# An antibody Fv against a stress-response A/B barrel protein

A proline at the start of a helix presents its nonpolar ring at one end of this binding site, beside a surface where leucines mingle with lysines and glutamates. The target is a stress-response A/B barrel domain-containing protein from Umbelopsis, possibly just one domain of it. Nothing here is measured at the bench: structures and binding outcomes alike are computed.

Target sequence: MTVVHVVLVKFKAEVGEAMKQELCNKVVSLKDVIPGIIKASAGKNFSDRSKGFEWGWVFEHTSKKDLDDYAVHPAHQEFVKLLGNYRTDILAFDYEI

Starting Fv: VH: QVQLQQSGAELVRPGTSVKISCKASGYTSTLLEIGWVKQRPGHGLEWIGDIAVGFGATNYNEKFKGKATLTADTSSSTAYMQLSSLTSEDSAVYFCATDKDGEQYWGQGTTLTVSS VL: DIQMTQSSSSFSVSLGDRTTITCKASEDVNKKFAWFQQKPGNAPRLLISGVRYRQTGVPSRFSGSGSGKDYTLSITSLQTEDVATYYCQQYYELPDTFGGGTKLEIK

Structure prediction before any mutation:
Amino acid sequence: MTVVHVVLVKFKAEVGEAMKQELCNKVVSLKDVIPGIIKASAGKNFSDRSKGFEWGWVFEHTSKKDLDDYAVHPAHQEFVKLLGNYRTDILAFDYEI
Amino acid sequence: QVQLQQSGAELVRPGTSVKISCKASGYTSTLLEIGWVKQRPGHGLEWIGDIAVGFGATNYNEKFKGKATLTADTSSSTAYMQLSSLTSEDSAVYFCATDKDGEQYWGQGTTLTVSS
Amino acid sequence: DIQMTQSSSSFSVSLGDRTTITCKASEDVNKKFAWFQQKPGNAPRLLISGVRYRQTGVPSRFSGSGSGKDYTLSITSLQTEDVATYYCQQYYELPDTFGGGTKLEIK
Repeated sequence: MTVVHVVLVKFKAEVGEAMKQELCNKVVSLKDVIPGIIKASAGKNFSDRSKGFEWGWVFEHTSKKDLDDYAVHPAHQEFVKLLGNYRTDILAFDYEI
Repeated sequence: QVQLQQSGAELVRPGTSVKISCKASGYTSTLLEIGWVKQRPGHGLEWIGDIAVGFGATNYNEKFKGKATLTADTSSSTAYMQLSSLTSEDSAVYFCATDKDGEQYWGQGTTLTVSS
Repeated sequence: DIQMTQSSSSFSVSLGDRTTITCKASEDVNKKFAWFQQKPGNAPRLLISGVRYRQTGVPSRFSGSGSGKDYTLSITSLQTEDVATYYCQQYYELPDTFGGGTKLEIK
């Protein structure tokens, strides 16, 4: 069963747009180093119903096991730590297709 | 390949300050983060703190607040750690380290000797 | 701060034998856990992070396991180059903290 992993973030007020884009490019690049990622995309929100969430990304993983392995993978953990310096809030939502 | 080059060994007197550098090469992103670790014989490894080189955000081990000050020069991809009010307890080897794409890279270490 | 305890400070092992090094965290670290190797005169080397994920170049004779508070590094078929001090680390909660180290020696 393919797993969809959706993440939404809010950034600190002082974080500029270029830095937000670079962070989103970084997270999408994990597809190139972590096994079991089918697709990855990130983008800026343009909706007014987002409850203040500014950017998000969507990953498709080949299985729940691959999502679990992704969560503990060093490259992902490196990114999570890095993101923590810039974000004020984060939301994750996972489902199977 | 990422490489971290640290400044050379220091021999200093108590009560002075020292500034240790860590220059990253092969790392072109503004997202570079440099962490610092202290090692004394018999005391193992202690995490001091880290700095986001391109943003200036820092995290400190509370034990080292007031002792260590982390700064960076984004244009040269160089992180600095200043150690102040030096005592013999500060004599140690200090390492910098960074992560890239799930791999970890370490500087060669900088030996600080605080001697009267 | 989360305390990391390695119960043995050193022990001797014969070449080719299996050995294990254990580490206990004072709190559940939710698999945010790593093992380092350090030889005299060198920087620490990350061997395994995320409990079981070997860094590039780390031989498969090294493996990690554990959950919650209790973690283990296993070394099978011990080689002379495995003589080193081994440190555990948690990175679940700041400050990151290390165990006191376990020195591995050859009989």

HC and LC mark the antibody's heavy and light chains, each numbered sequentially; residues without a prefix belong to the target. Each variant is built on and compared with the baseline, the best design so far.

## 1. HC Phe55Gly + HC Asp99Tyr

This pair leaves predicted binding about the same, and the baseline stands. In CDR-H2, glycine gives up the phenylalanine's packing on Val15 and only grazes Tyr86. In CDR-H3, tyrosine rests on Glu78 as aspartate did. Either both substitutions matter little or they offset each other.

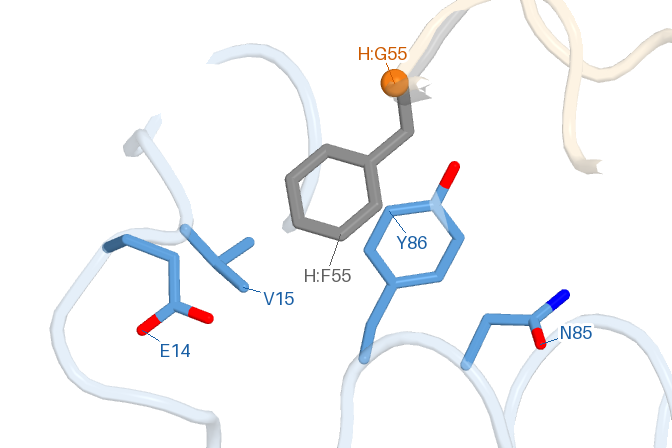
HC Phe55Gly near Val15 and Tyr86, with the old side chain gray, the new one orange and target residues blue. These views use one predicted model apiece and draw its polar contacts as dashes; the text follows the consensus of the predictions, so the two can differ.

## 2. HC Glu33Asp

Predicted binding holds level, so the substitution is not kept. The shorter acid in CDR-H1 retains the packing on Leu82 and the hydrogen bond to Asn85, and adds a salt bridge with Lys81. That ion pair may only repay the cost of shedding water.

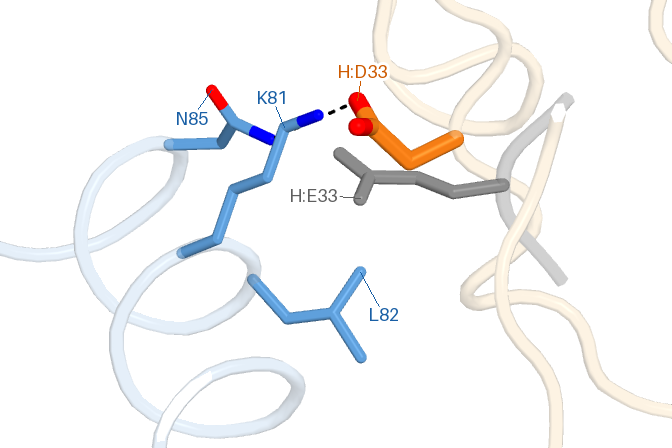
HC Glu33Asp beside Lys81, Leu82 and Asn85.

## 3. LC Tyr53Gln

The variant is predicted to bind far worse and is dropped. This CDR-L2 tyrosine lies across Val72, His73 and Pro74 and hydrogen bonds to both the backbone and side chain of Asp69. Glutamine yields no reliable model of the complex, suggesting that a flexible amide cannot replace the broad ring.

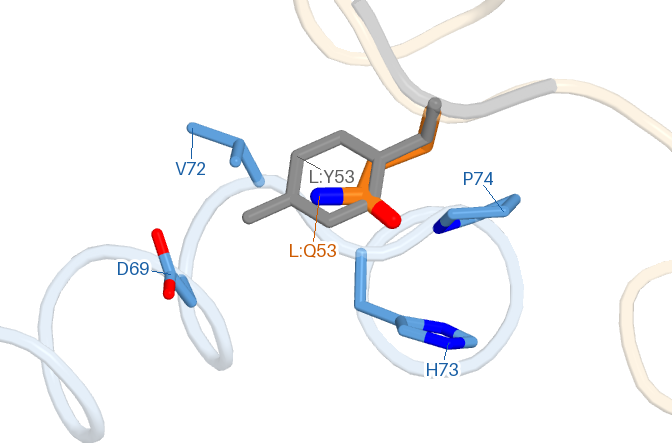
LC Tyr53Gln with Asp69, Val72, His73 and Pro74.

## 4. LC Tyr91Phe

This variant is predicted to bind better and becomes the baseline. The CDR-L3 ring still packs on Gln77 but loses its hydrogen bond to it. Perhaps the hydroxyl costs more to strip of water than the bond returns.

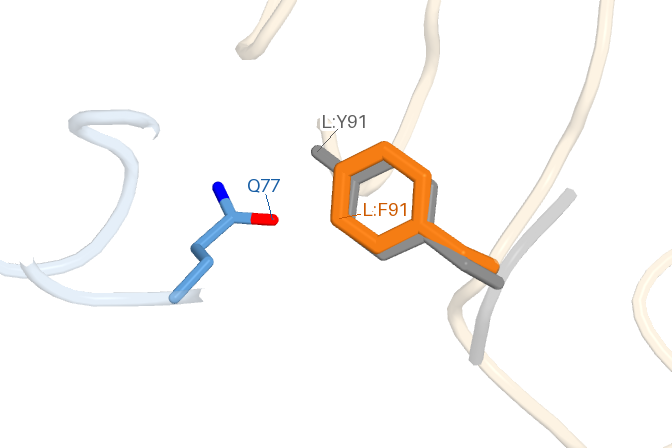
LC Tyr91Phe beside Gln77.

## 5. HC Asn59Gly + LC Tyr53His

Together these are predicted to bind worse, and neither is kept. Glycine removes a CDR-H2 hydrogen bond to Asn85. Histidine still covers His73 and Pro74 but lacks tyrosine's bond to the Asp69 backbone. Either change could be responsible.

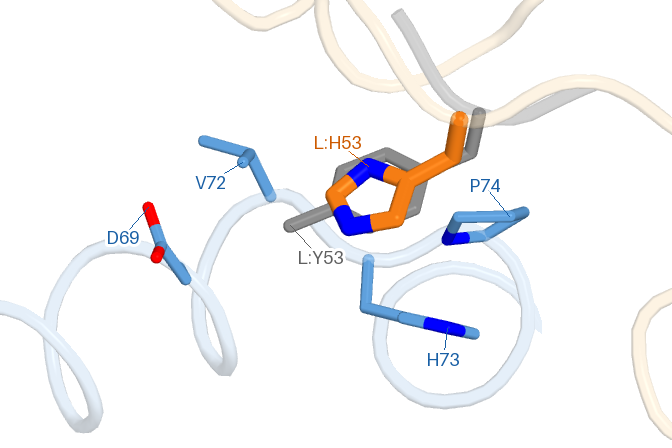
LC Tyr53His with Asp69, Val72, His73 and Pro74.

## 6. HC Leu31Gly

The model predicts far worse binding, and leucine stays. From CDR-H1 it nestles among Leu23, Leu82 and the stems of Glu22 and Lys26, whereas glycine only brushes Leu82. The HC Ser29 hydrogen bond to Glu22 and the baseline's HC Asp101 salt bridge with Lys26 also vanish. The leucine appears to be a hydrophobic anchor that steadies the polar contacts around it.

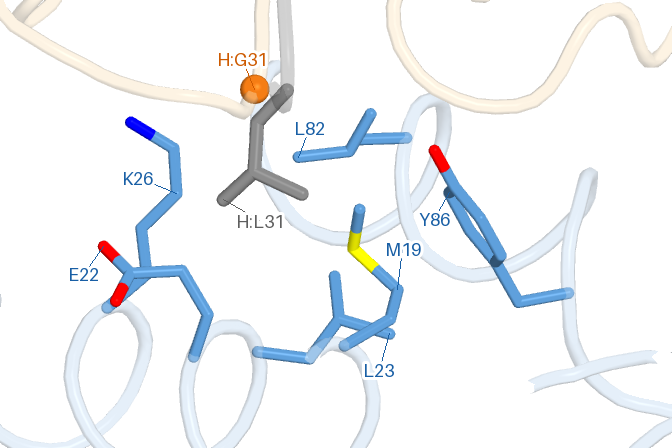
HC Leu31Gly among Glu22, Leu23, Lys26 and Leu82.

## 7. LC Lys32Tyr

Predicted binding is better, making this the new baseline. Both CDR-L1 side chains pack on Gln77, but a flat ring may suit its amide better. LC Lys31 gains a backbone hydrogen bond to Gln77, LC Asp96 replaces HC Asp50 as the salt-bridge partner of Lys81, and HC Ala57 eases off Asn85. The benefit may therefore extend beyond the ring itself.

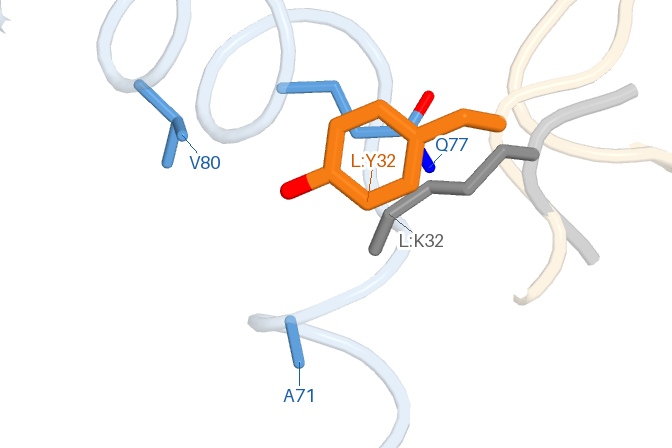
LC Lys32Tyr near Ala71, Gln77 and Val80.

## 8. HC Glu33Leu + HC Gln104Gly

The pair is predicted to bind better, and both enter the baseline. Leucine trades glutamate's hydrogen bond to Asn85 for packing on Lys81 and Leu82, a plausible match for the lysine's hydrocarbon stem and its nonpolar neighbor. HC position 104, in CDR-H3, makes no stable target contact before or after. It could still influence loop shape, so leucine cannot take sole credit.

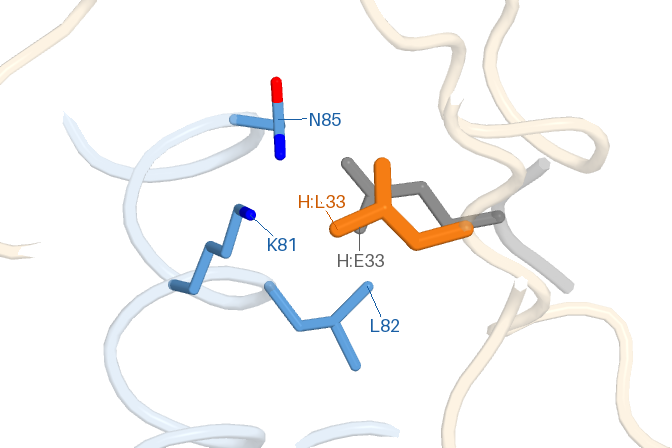
HC Glu33Leu beside Lys81, Leu82 and Asn85.

## 9. HC Asp50Glu

Little changes in predicted binding, and aspartate stays. The longer CDR-H2 acid turns a glancing contact with Lys81 into a salt bridge. That lysine already pairs with LC Asp96, which may leave little to gain.

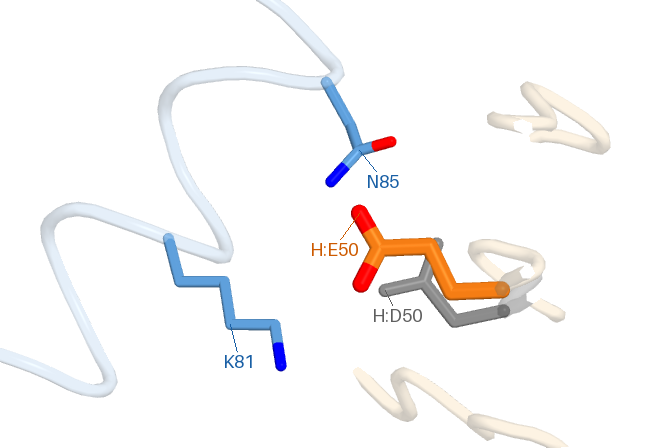
HC Asp50Glu near Lys81 and Asn85.

## 10. HC Gly102Asn + LC Tyr32Ser

This combination is predicted to bind far worse and is discarded. Asparagine keeps the CDR-H3 backbone hydrogen bond to Glu78 and adds contact with Ala75, while serine exchanges ring packing on Gln77 for a hydrogen bond. Elsewhere, HC Leu31 leaves Lys26 for Tyr86, LC Ser49 leaves Pro74, and LC Arg52 loses its salt bridge with Asp69. Crowding by asparagine or loss of the ring could shift the Fv this way.

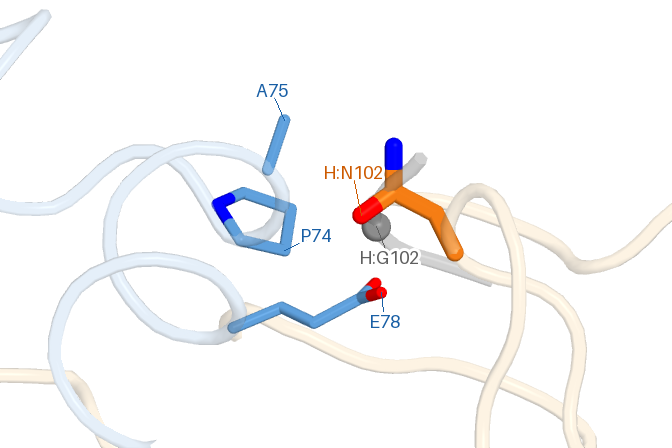
HC Gly102Asn with Pro74, Ala75 and Glu78.

## 11. LC Tyr53Met

Methionine is predicted to bind worse, so tyrosine remains. It preserves packing on His73 and Pro74 but loses Val72 and the bond to the Asp69 backbone. Taken with glutamine and histidine, this suggests a site suited to a large ring with a polar tip.

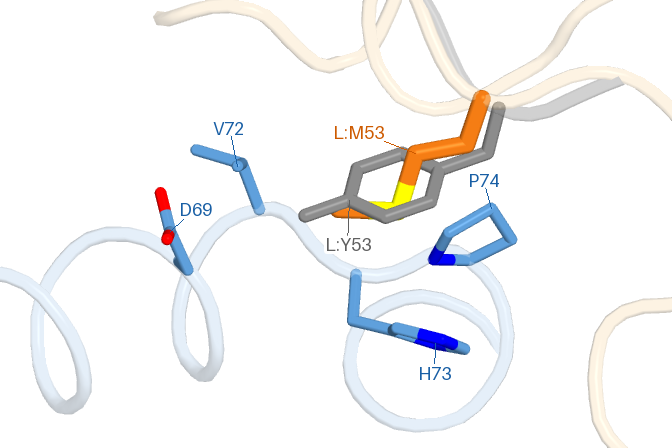
LC Tyr53Met with Asp69, Val72, His73 and Pro74.

## 12. HC Ala57Ser

The prediction is essentially unchanged, as is the baseline. In CDR-H2, alanine skims Asn85, and serine skims both Asn85 and Lys12. The LC Tyr53 bond to the Asp69 backbone disappears without evident penalty, so that bond alone probably does not explain the tyrosine's value.

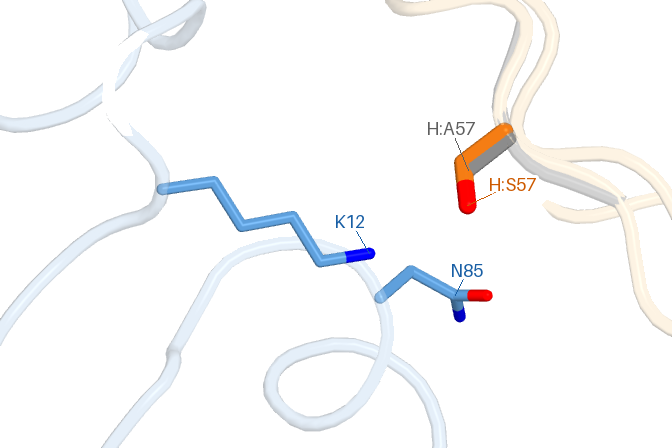
HC Ala57Ser near Lys12 and Asn85.

## 13. LC Ser49Gly

The variant is predicted to bind about as well as the baseline and is not adopted. This framework serine rests on Pro74, which glycine scarcely reaches. The small contact seems dispensable.

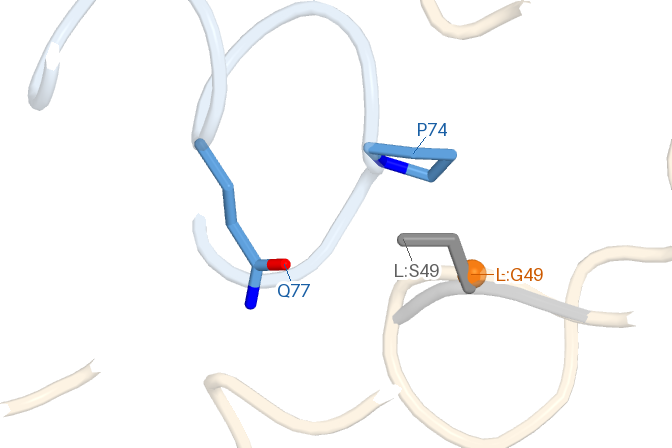
LC Ser49Gly near Pro74 and Gln77.

## 14. HC Asn59His + LC Gly50Arg

Predicted binding is far worse, and the baseline is retained. Originally, asparagine hydrogen bonds to Asn85 and the CDR-L2 glycine lightly touches Val72, Pro74 and Gln77. The variant has no dependable bound structure. Arginine may not fit so close to the target, though histidine could also contribute.

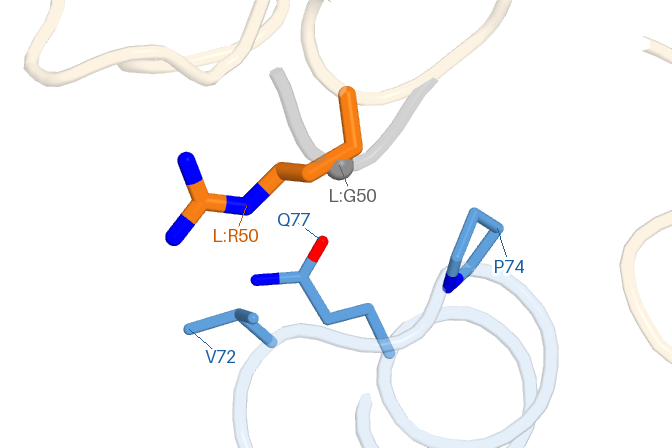
LC Gly50Arg with Val72, Pro74 and Gln77.

## 15. HC Leu31Pro + HC Phe55Arg

These substitutions are predicted to bind far worse and are set aside. Proline touches Met19 and Leu82 but abandons Glu22, Leu23 and Lys26. Arginine keeps Tyr86, trades Glu14 and Val15 for Met19, and forms a salt bridge with Glu22. As in variant 6, HC Asp101 loses Lys26, pointing to the missing leucine without clearing the arginine.

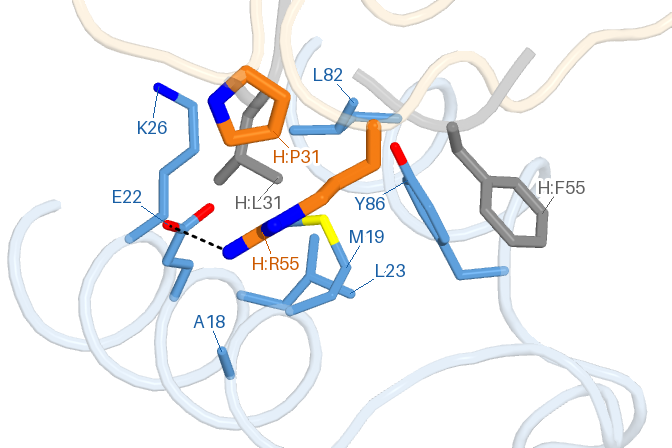
HC Leu31Pro + HC Phe55Arg among Met19, Glu22, Leu23, Lys26, Leu82 and Tyr86.

## 16. HC Asp101His + LC Asp96Thr

The double variant is predicted to bind worse and is not carried forward. Histidine keeps the CDR-H3 backbone bond to Glu78 but loses the salt bridge with Lys26, and threonine in CDR-L3 lets go of Lys81. HC Asp99 takes up Lys81, apparently without making up the difference. At least one of the original acids seems useful.

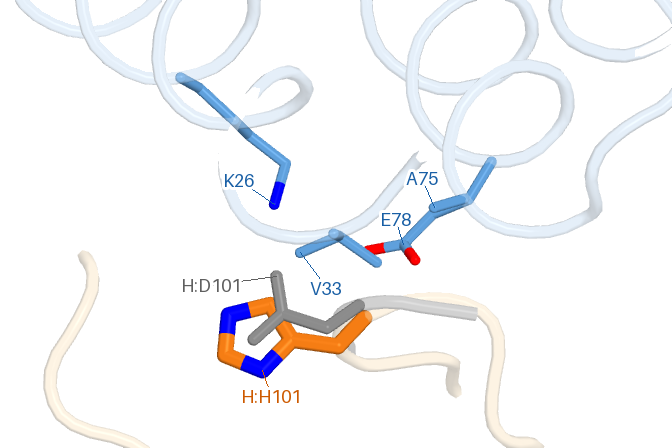
HC Asp101His near Lys26, Ala75 and Glu78.

## 17. LC Ser49Phe

Phenylalanine is predicted to bind far worse, so serine stays. It still packs on Pro74, but LC Tyr53 loses its bond to the Asp69 backbone. Since variant 12 tolerates that loss and glycine is tolerated here, crowding is the likelier cause, although the contacts do not show it directly.

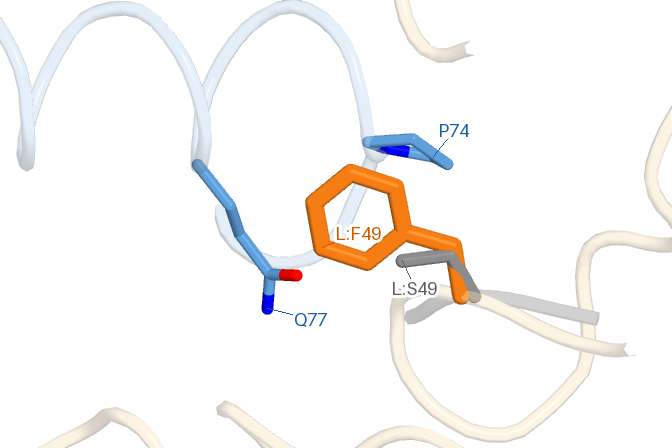
LC Ser49Phe near Pro74 and Gln77.

## The final design

The best design is variant 8, carrying LC Tyr91Phe + LC Lys32Tyr + HC Glu33Leu + HC Gln104Gly. It is predicted to bind far better than the starting Fv, and its interface is modelled with confidence.

Final Fv: VH: QVQLQQSGAELVRPGTSVKISCKASGYTSTLLLIGWVKQRPGHGLEWIGDIAVGFGATNYNEKFKGKATLTADTSSSTAYMQLSSLTSEDSAVYFCATDKDGEGYWGQGTTLTVSS VL: DIQMTQSSSSFSVSLGDRTTITCKASEDVNKYFAWFQQKPGNAPRLLISGVRYRQTGVPSRFSGSGSGKDYTLSITSLQTEDVATYYCQQFYELPDTFGGGTKLEIK

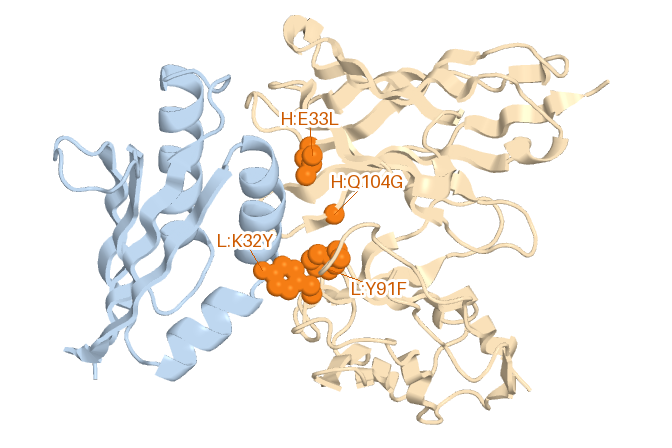
The whole final complex, with the target pale blue, the binder pale orange and side chains that differ from the start as orange spheres.

## What this target wants

The predictions favor hydrophobic and aromatic packing in three places. HC Leu31 fills the patch formed by Glu22, Leu23, Lys26 and Leu82. LC Tyr53 spreads over Val72, His73 and Pro74. LC Tyr32 and LC Phe91 set rings against Gln77. Leucine at HC 33, against Lys81 and Leu82, is also favored, though only in company with HC Gly104.

Polar contacts surround this core: HC Ser29 and HC Thr30 meet Glu22, the CDR-H3 backbone meets Glu78, HC Asn59 meets Asn85, and LC Arg52 meets Asp69. The predictions support keeping HC Asp101 and LC Asp96 opposite Lys26 and Lys81, while further salt bridges to Lys81 bring no clear gain.

They disfavor shrinking HC Leu31, replacing LC Tyr53 with a flexible side chain, and placing bulk at LC 49 beside Pro74. Less certainly, since the evidence comes from paired substitutions, they favor leaving glycine at LC 50 and HC 102, where the antibody runs close to the target.